# Design review: a minibinder against a Ruminococcus leucine-rich repeat protein

The binder covered a run of strands rich in aromatic side chains on a leucine-rich repeat protein from Ruminococcus, along with neighboring loops that carried polar and charged groups. It was a helical chain of 91 residues, and it met this surface mainly through helices 2 and 3 and the loop that followed them.

Target sequence: MRFSIRSKKIISSLMALTMLTAATAAAESNVFSKIIPTNAITADAAISGDWTYQVTGSDTCRVTKYNGTEEYVHLPAKINGYRVTTVASGAFKNNHTMKVFFFSYDIKEVPSQAFMNCTNLLQVYVNSGVNVIGTSAFENCTNLTYVSCPPNLDRIKSRAFANTAITSFSDPYLHDDVKYIESYAFLNCHNLTEIHFKDKWELGMSVFENCDLLENVEISDYSVRSGLANRGFKGAHNLQFVYGHRLYAWNGPSRYIMGPYNPTFGQNYVQLLEDEVRMALDFHNGVRD

Starting binder: SELEKKTEEAIELVEKSEDFYDMFMQVMVLVFKTHGEKPKSEKVIELHKEGNEAVLFVQGKNLYEETLTEKDKKELLKKLKKVLKAAKALN

Co-folded model of the target and the binder:
Amino acid sequence: MRFSIRSKKIISSLMALTMLTAATAAAESNVFSKIIPTNAITADAAISGDWTYQVTGSDTCRVTKYNGTEEYVHLPAKINGYRVTTVASGAFKNNHTMKVFFFSYDIKEVPSQAFMNCTNLLQVYVNSGVNVIGTSAFENCTNLTYVSCPPNLDRIKSRAFANTAITSFSDPYLHDDVKYIESYAFLNCHNLTEIHFKDKWELGMSVFENCDLLENVEISDYSVRSGLANRGFKGAHNLQFVYGHRLYAWNGPSRYIMGPYNPTFGQNYVQLLEDEVRMALDFHNGVRD
Amino acid sequence: SELEKKTEEAIELVEKSEDFYDMFMQVMVLVFKTHGEKPKSEKVIELHKEGNEAVLFVQGKNLYEETLTEKDKKELLKKLKKVLKAAKALN
């Protein structure tokens, strides 16, 4: 019975986590003077266990750096009694040890460059309070296959997932408000095969550039129109079909055959399939979802 | 196992309506640690499936501003019991 190998790994990882938690608690009482001298770049920087942070209010703080080497990391909800409410831009940039990261429940955004160049990162779990994934937040996370979609996400900023191994993006939620996927958000996502959302996502330019495995997208009719208007599908070289969902139509999704980029029109050549003539008329006349 | 013990402790905290978040996150770290880089057995695949469903449920709740409803507590207990069952099956 091969129980021992996995049990040893679990026990070793738990002991490391337990020791980190205990070290964090002990460090909170005694450690500021020990750690600050080597890399104190700001007057307000403080260290507790593996976390560099700054007090931002009477009971709030911002995490600015993770100094540990654990592969499975969770952001603490509190440090020394201060609620962790923000993470600084670039806080985990160039980390090469994390494989899985869990956000704590008070965070409102994944900030700019937060995990840029985290080449060992495989999965990130984002709490429900996050509404923005910042510019280049996961850029060059070349092994990153999964980031959870929080229910109130309303903006994915430029290059947020550029050069990742993301396999899908699915937003199962439906809201009244327009959301935004900025230009190049999924640039060079060579493993991306599934795009599915019904919410009103406005698309910037070249959102799926060089997504070599992406042959079809299934998105809202609003998002199809936005993508066509803003050159959102530019550079998606293997994209053959775009399926537009009408929010209030009782027929199935419209299907568009995507042709090559036409520089004269500044967009992809688009052929609406025969059974979707009504969609083409609505688009031409400026009718909205 | 330590995963089983921590999962039982998390269940107890949820049942008592106590702050479960730290224990729950310790359970999730242990679950994902058993994943390693490539889960290979059906039992490990099942544990990771149940763990993923549990973490997505908890991460989908606004724990700072709202307490879990009684419906959400029942659902979380159901998910944790599935994690426990899958963890026991690894033995």

All structures here were modelled, and all effects on binding were predicted from those models rather than measured. Each variant was built on the current lead, initially the starting binder, and its swaps were carried forward only if it took over that role.

## The aromatic face of the strands

The first variant was Phe32Val + Gly60Leu. Binder Phe32, on helix 2, had rested against target Tyr72, Phe102 and Tyr125, while Gly60, on helix 3, only grazed target Ser128 and Pro151. With the current lead as the baseline, the pair sharply lowered predicted affinity. The complex could not be modelled with confidence, so no new contacts could be read. Valine may have been too small to span the aromatic rings, or leucine too bulky beside the target's loops.

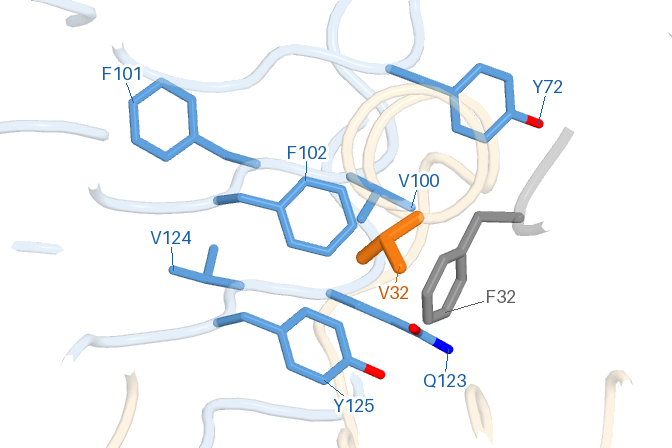
Phe32Val near target Tyr72, Phe102 and Tyr125, overlaid on the earlier pose, with the old side chain gray, the new one orange and target residues blue. These views use one predicted model apiece and draw its polar contacts as dashes; the description keeps to bonds found in a majority of the models.

Met25Ala shortened a helix 2 side chain that had lain against target His74 and Phe102. Introduced into the binder, it compromised predicted affinity and left the binding mode uncertain. Alanine probably could not reach the rings that methionine had covered.

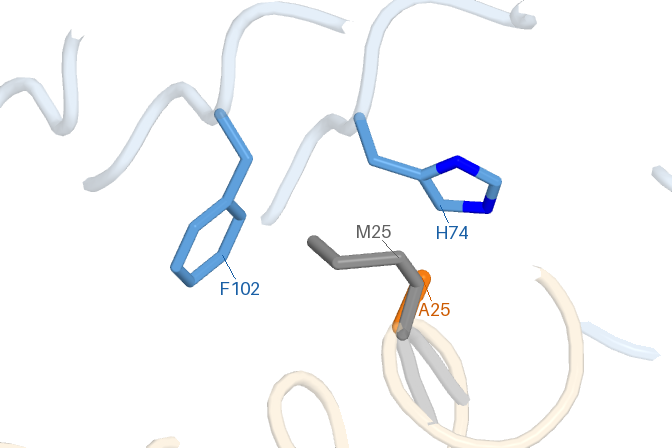
Met25Ala beside target His74 and Phe102, overlaid on the earlier pose.

Met25Tyr put an aromatic ring in place of that same contact with target His74 and Phe102. Predicted binding suffered heavily, more than with alanine, and no reliable placement emerged. The site seemed to need more than bulk: a flexible methionine can mold itself to neighboring rings in a way that tyrosine cannot.

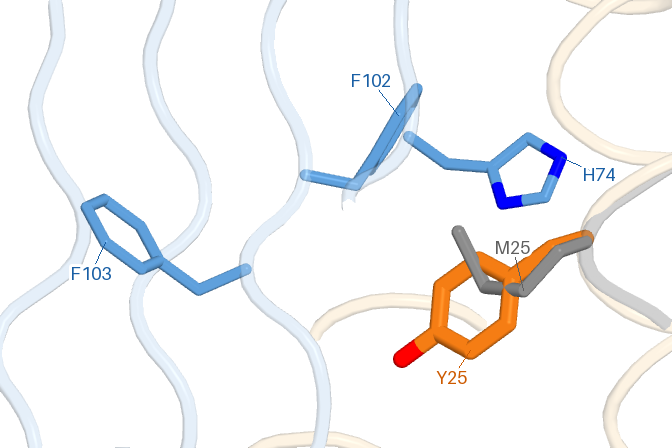
Met25Tyr with target His74, Phe102 and Phe103, overlaid on the earlier pose.

## Polar contacts and outlying positions

Val44Glu + Gln59Val changed helix 3. Binder Val44 had no regular partner on the target, but Gln59 had hydrogen-bonded to the backbone of target Phe103, leaned on Asn127 and formed a backbone-to-backbone bond with Ser128. For the binder carrying both swaps, modelled association was strongly disfavored relative to the current lead, and its position was unresolved. Losing the glutamine amide was a plausible cause, though the new charge at 44 could also have disturbed the binder's fold.

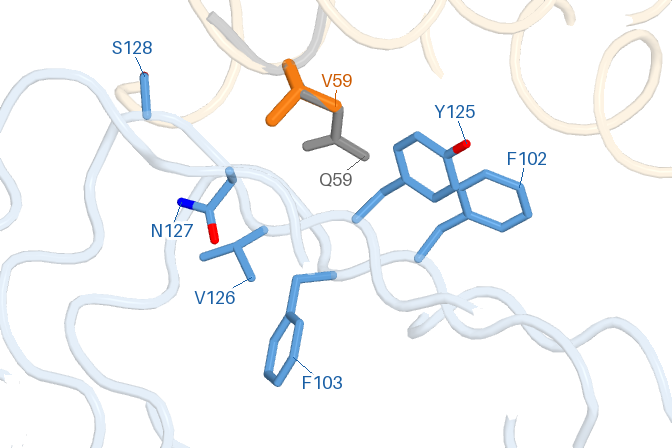
Gln59Val near target Phe103, Asn127 and Ser128, overlaid on the earlier pose.

Leu90Tyr altered the end of binder helix 4, where leucine had made no lasting target contact. Against the current lead, this variant lost by a wide margin on predicted affinity and gave no dependable model of the complex. The interface contacts did not explain the result.

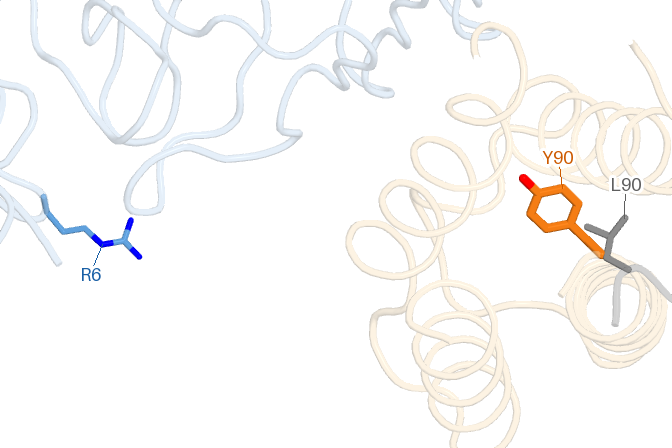
Leu90Tyr with target Arg6.

In Glu37Lys + Lys61Asn, binder Glu37 on helix 2 had formed a salt bridge with target Lys99, and Lys61 on helix 3 had just brushed target Ser128. The computed result for binding was a large loss relative to the current lead, with no trustworthy pose. Setting lysine opposite lysine may have turned attraction into repulsion, but that swap was never tested alone.

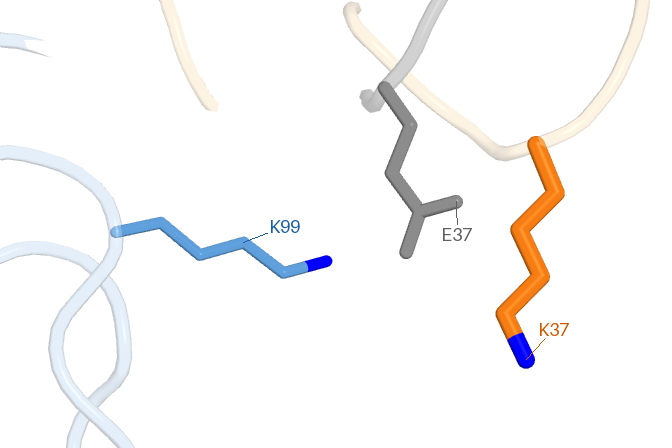
Glu37Lys and target Lys99, overlaid on the earlier pose.

## Helices 2 and 3 around target Tyr72 and Tyr125

Phe32Ile + Leu56Val trimmed both helices. Binder Phe32 had contacted target Tyr72, Phe102 and Tyr125, and Leu56 had also pressed on Tyr125. Measured against the current lead's model, the swaps greatly lowered predicted affinity, and the docking became uncertain. Both replacements were smaller and beta-branched, which could have loosened the packing and weakened the helices. As with valine at 32, the accompanying swap prevented a verdict on that position alone.

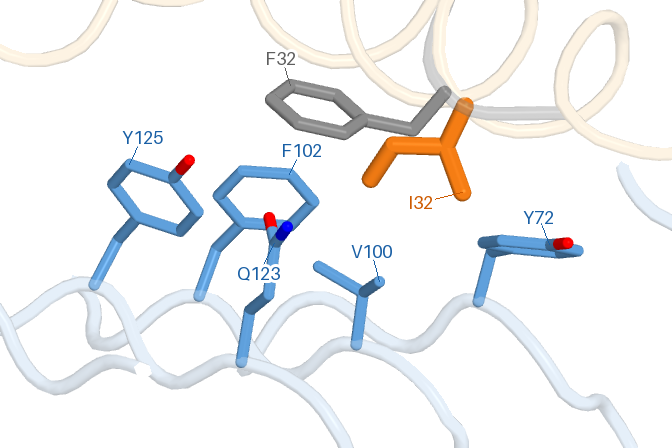
Phe32Ile among target Tyr72, Val100, Phe102 and Tyr125, overlaid on the earlier pose.

Lys33Thr replaced a helix 2 lysine that had lain along target Tyr72. On its own, it badly compromised expected affinity, and the binder found no convincing placement. Lysine's long hydrocarbon stem can cover an aromatic ring, whereas threonine probably fell short and was less suited to a helix.

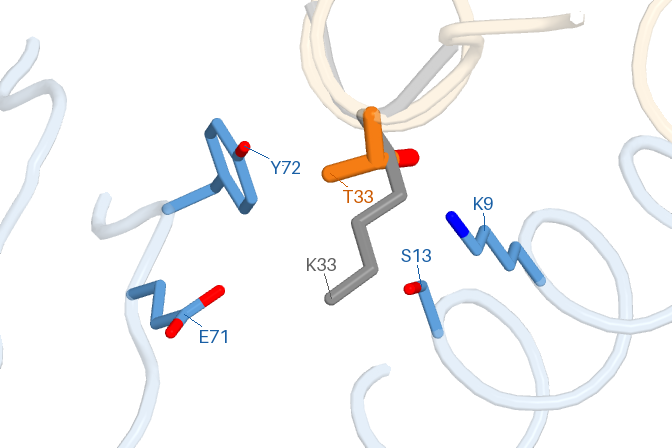
Lys33Thr near target Glu71 and Tyr72, overlaid on the earlier pose.

Val55Arg changed a helix 3 residue that had nestled against target Phe102 and Tyr125. Modelled binding suffered severely, leaving no credible arrangement to inspect. A long, charged side chain likely fitted poorly into a space that had held a compact, nonpolar one.

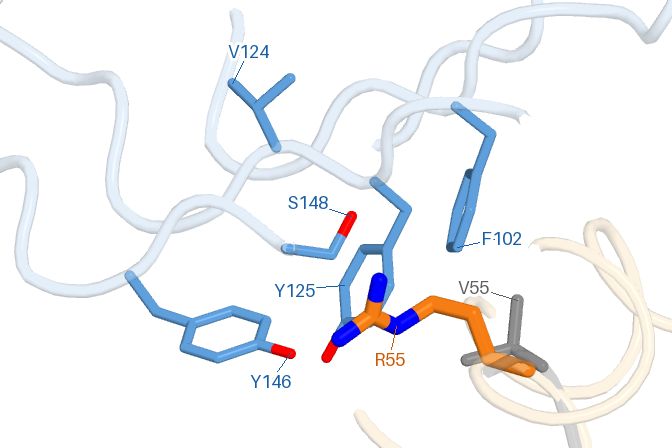
Val55Arg beside target Phe102, Tyr125 and Tyr146, overlaid on the earlier pose.

Met25His returned to the binder methionine over target His74 and Phe102. With histidine there, predicted association was heavily disfavored relative to the current lead, and the pose was again in doubt. Like tyrosine, histidine offered a rigid ring with polar character where a pliable, nonpolar chain seemed to fit.

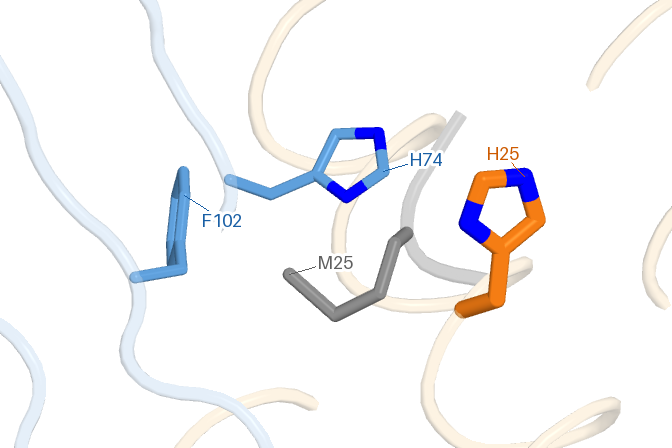
Met25His with target His74 and Phe102, overlaid on the earlier pose.

Leu30Arg + Glu65Lys added positive charge on helix 2 and in the loop after helix 3. Neither original binder residue had touched the target consistently. The variant lost heavily to the current lead on predicted affinity and yielded no settled complex. No lost contact accounted for this, although arginine might have disrupted packing within the binder. The starting design remained the current lead.

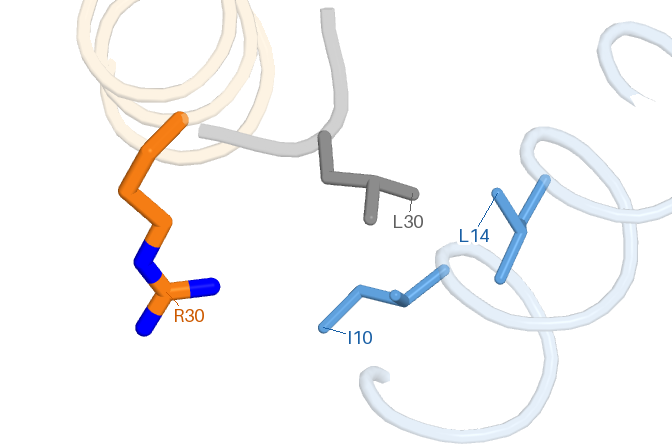
Leu30Arg with target Ile10 and Leu14, overlaid on the earlier pose.

## From the target's Tyr105 loop to His74

Glu42Lys + Tyr64His paired a helix 3 swap with a loop swap. Binder Glu42 had no persistent target contact, while Tyr64 had sat against target Arg83, Tyr105 and Asp106. The predicted result for binding was a large gain over the current lead, and both swaps were carried forward.

Lys42 still had no steady partner, and His64 kept only the contact with target Tyr105. The binder shifted, however, gaining hydrogen bonds from its His35 to target Tyr72, from its Gly60 backbone to target Ser128, and from its Asn62 to the backbone of target Tyr105. The smaller ring at 64 may have let the loop settle more closely, but neither swap could be credited separately.

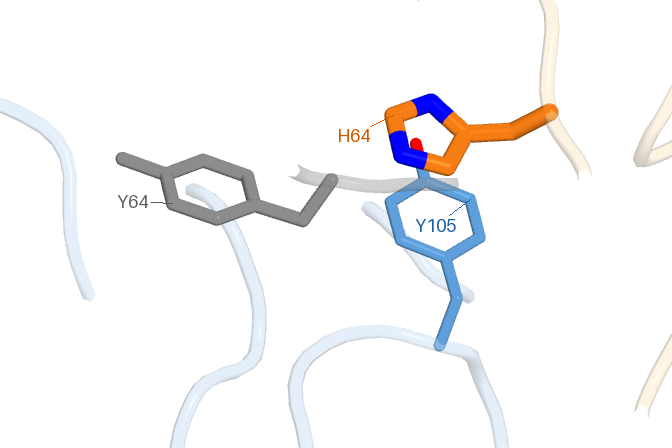
Tyr64His and target Tyr105, with the old binder overlaid on the new pose.

His64Leu + Glu65Tyr changed adjacent positions in that binder loop. In the current lead, His64 had touched target Tyr105, and Glu65 now formed a salt bridge with target Lys78. The swaps lowered predicted affinity far below this baseline and were dropped.

Leu64 still met target Tyr105, but Tyr65 had no stable contact. Binder Tyr21 came away from target Ala77 and Ser104, and the bond from binder His35 to target Tyr72 disappeared. A salt bridge from binder Glu37 to target Lys99 and packing of binder Asn52 on target Tyr125 evidently did not compensate. Removing the acid opposite Lys78 may have loosened this edge, though leucine could have contributed too.

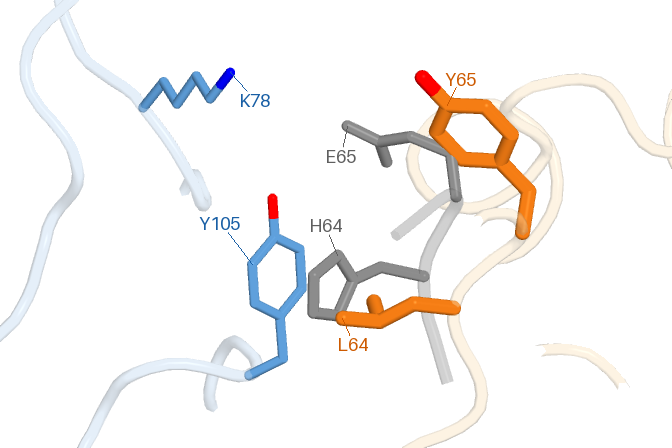
His64Leu + Glu65Tyr with target Lys78 and Tyr105.

Ser41Asp changed the binder loop just before helix 3, where serine had no regular target contact. Introduced into the current lead, it improved predicted affinity and was kept. Asp41 did not engage the target either. Elsewhere, salt bridges formed from binder Asp19 to target Lys78 and from binder Glu66 to target Arg83, while binder His35 lost its bond to target Tyr72. The benefit was presumably indirect, perhaps because aspartate steadied the start of the helix.

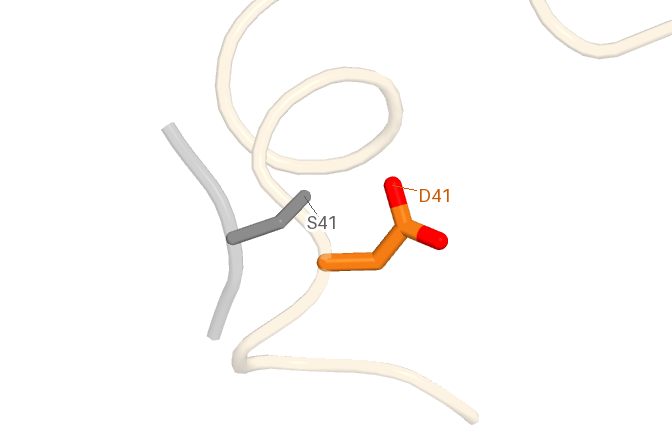
Ser41Asp, with no target residue close enough to be drawn.

Asn62Tyr replaced a binder loop residue that had rested on target Tyr105, hydrogen-bonded to its backbone and used its own backbone to bond with target Ser128. Predicted binding suffered greatly, so asparagine stayed. Tyr62 merely skimmed Ser128, and the binder moved. Although binder Asn52 gained packing on target Tyr125, the links from binder Asp19, Val29 and Gly60 to target Lys78, Phe102 and Ser128, respectively, were lost. The ring was probably too large for a spot where a small amide had reached the target's backbone.

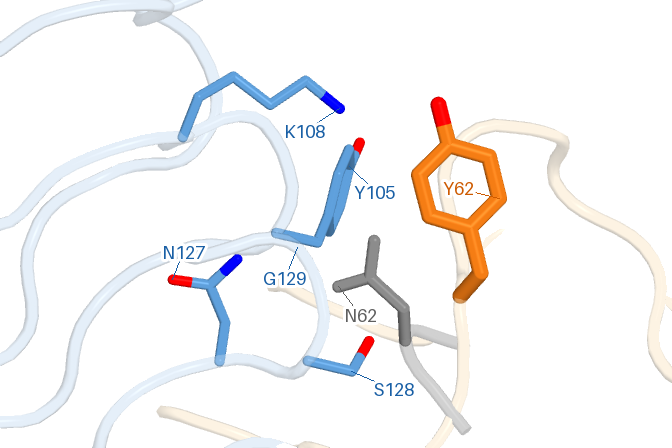
Asn62Tyr near target Tyr105, Asn127 and Ser128.

Met25Arg placed a charge where the binder's methionine had continued to cover target His74 and Phe102. For this variant, computed association was strongly disfavored relative to the current lead, and no firm pose was obtained. Arginine had length and flexibility but a charged tip. Together with alanine, tyrosine and histidine, it suggested that the site needed reach, flexibility and nonpolar character at once.

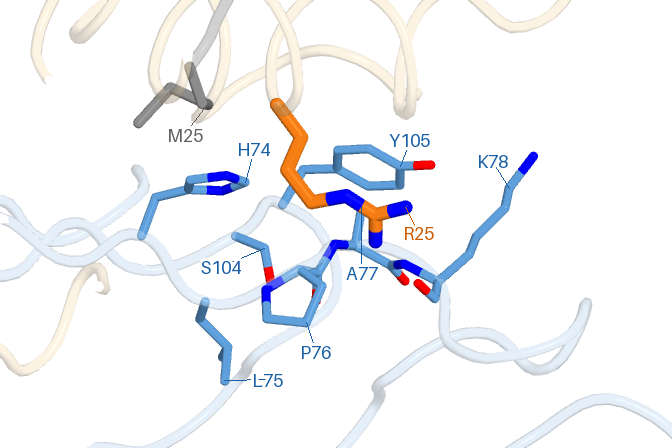
Met25Arg near target His74, Lys78 and Tyr105, overlaid on the earlier pose.

## What the target wants

The best design overall carried Ser41Asp + Glu42Lys + Tyr64His. Its interface was modelled with confidence, and it was predicted to bind far better than the starting binder.

Final binder: SELEKKTEEAIELVEKSEDFYDMFMQVMVLVFKTHGEKPKDKKVIELHKEGNEAVLFVQGKNLHEETLTEKDKKELLKKLKKVLKAAKALN

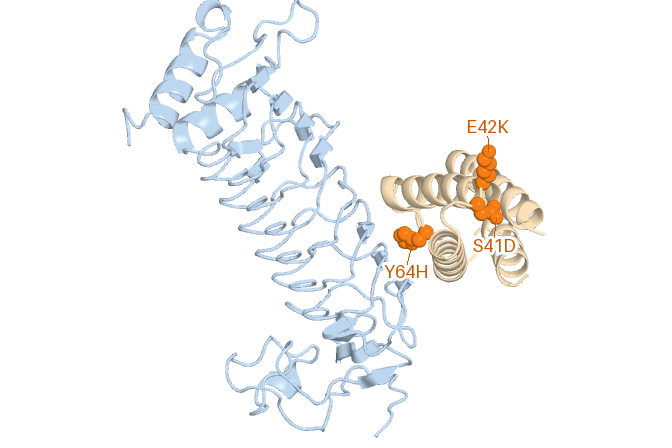
The final complex, with the target pale blue, the binder pale orange and side chains that differ from the start shown as orange spheres.

The predictions favored close, largely nonpolar packing over target Tyr72, His74, Phe102 and Tyr125. Single swaps supported a flexible methionine at binder position 25, a long side chain at 33 and a compact hydrophobe at 55. Binder Val29, Phe32 and Leu56 completed this patch in the model, though none was tested alone.

Along the target's loops, the models favored amides at binder 59 and 62 that could bond to exposed backbone, with Tyr21 and His64 against target Tyr105. Binder acids at 19, 65 and 66 paired with target Lys78 and Arg83. Asp41 appeared to help from outside the interface, while Lys42 and His64 were supported only as a pair.

The predictions argued against shrinking the side chains on the aromatic patch, putting charge at binder 25 or 55, and placing rings at 25 or 62. They also favored caution away from the interface, where swaps such as Leu90Tyr carried a large predicted cost.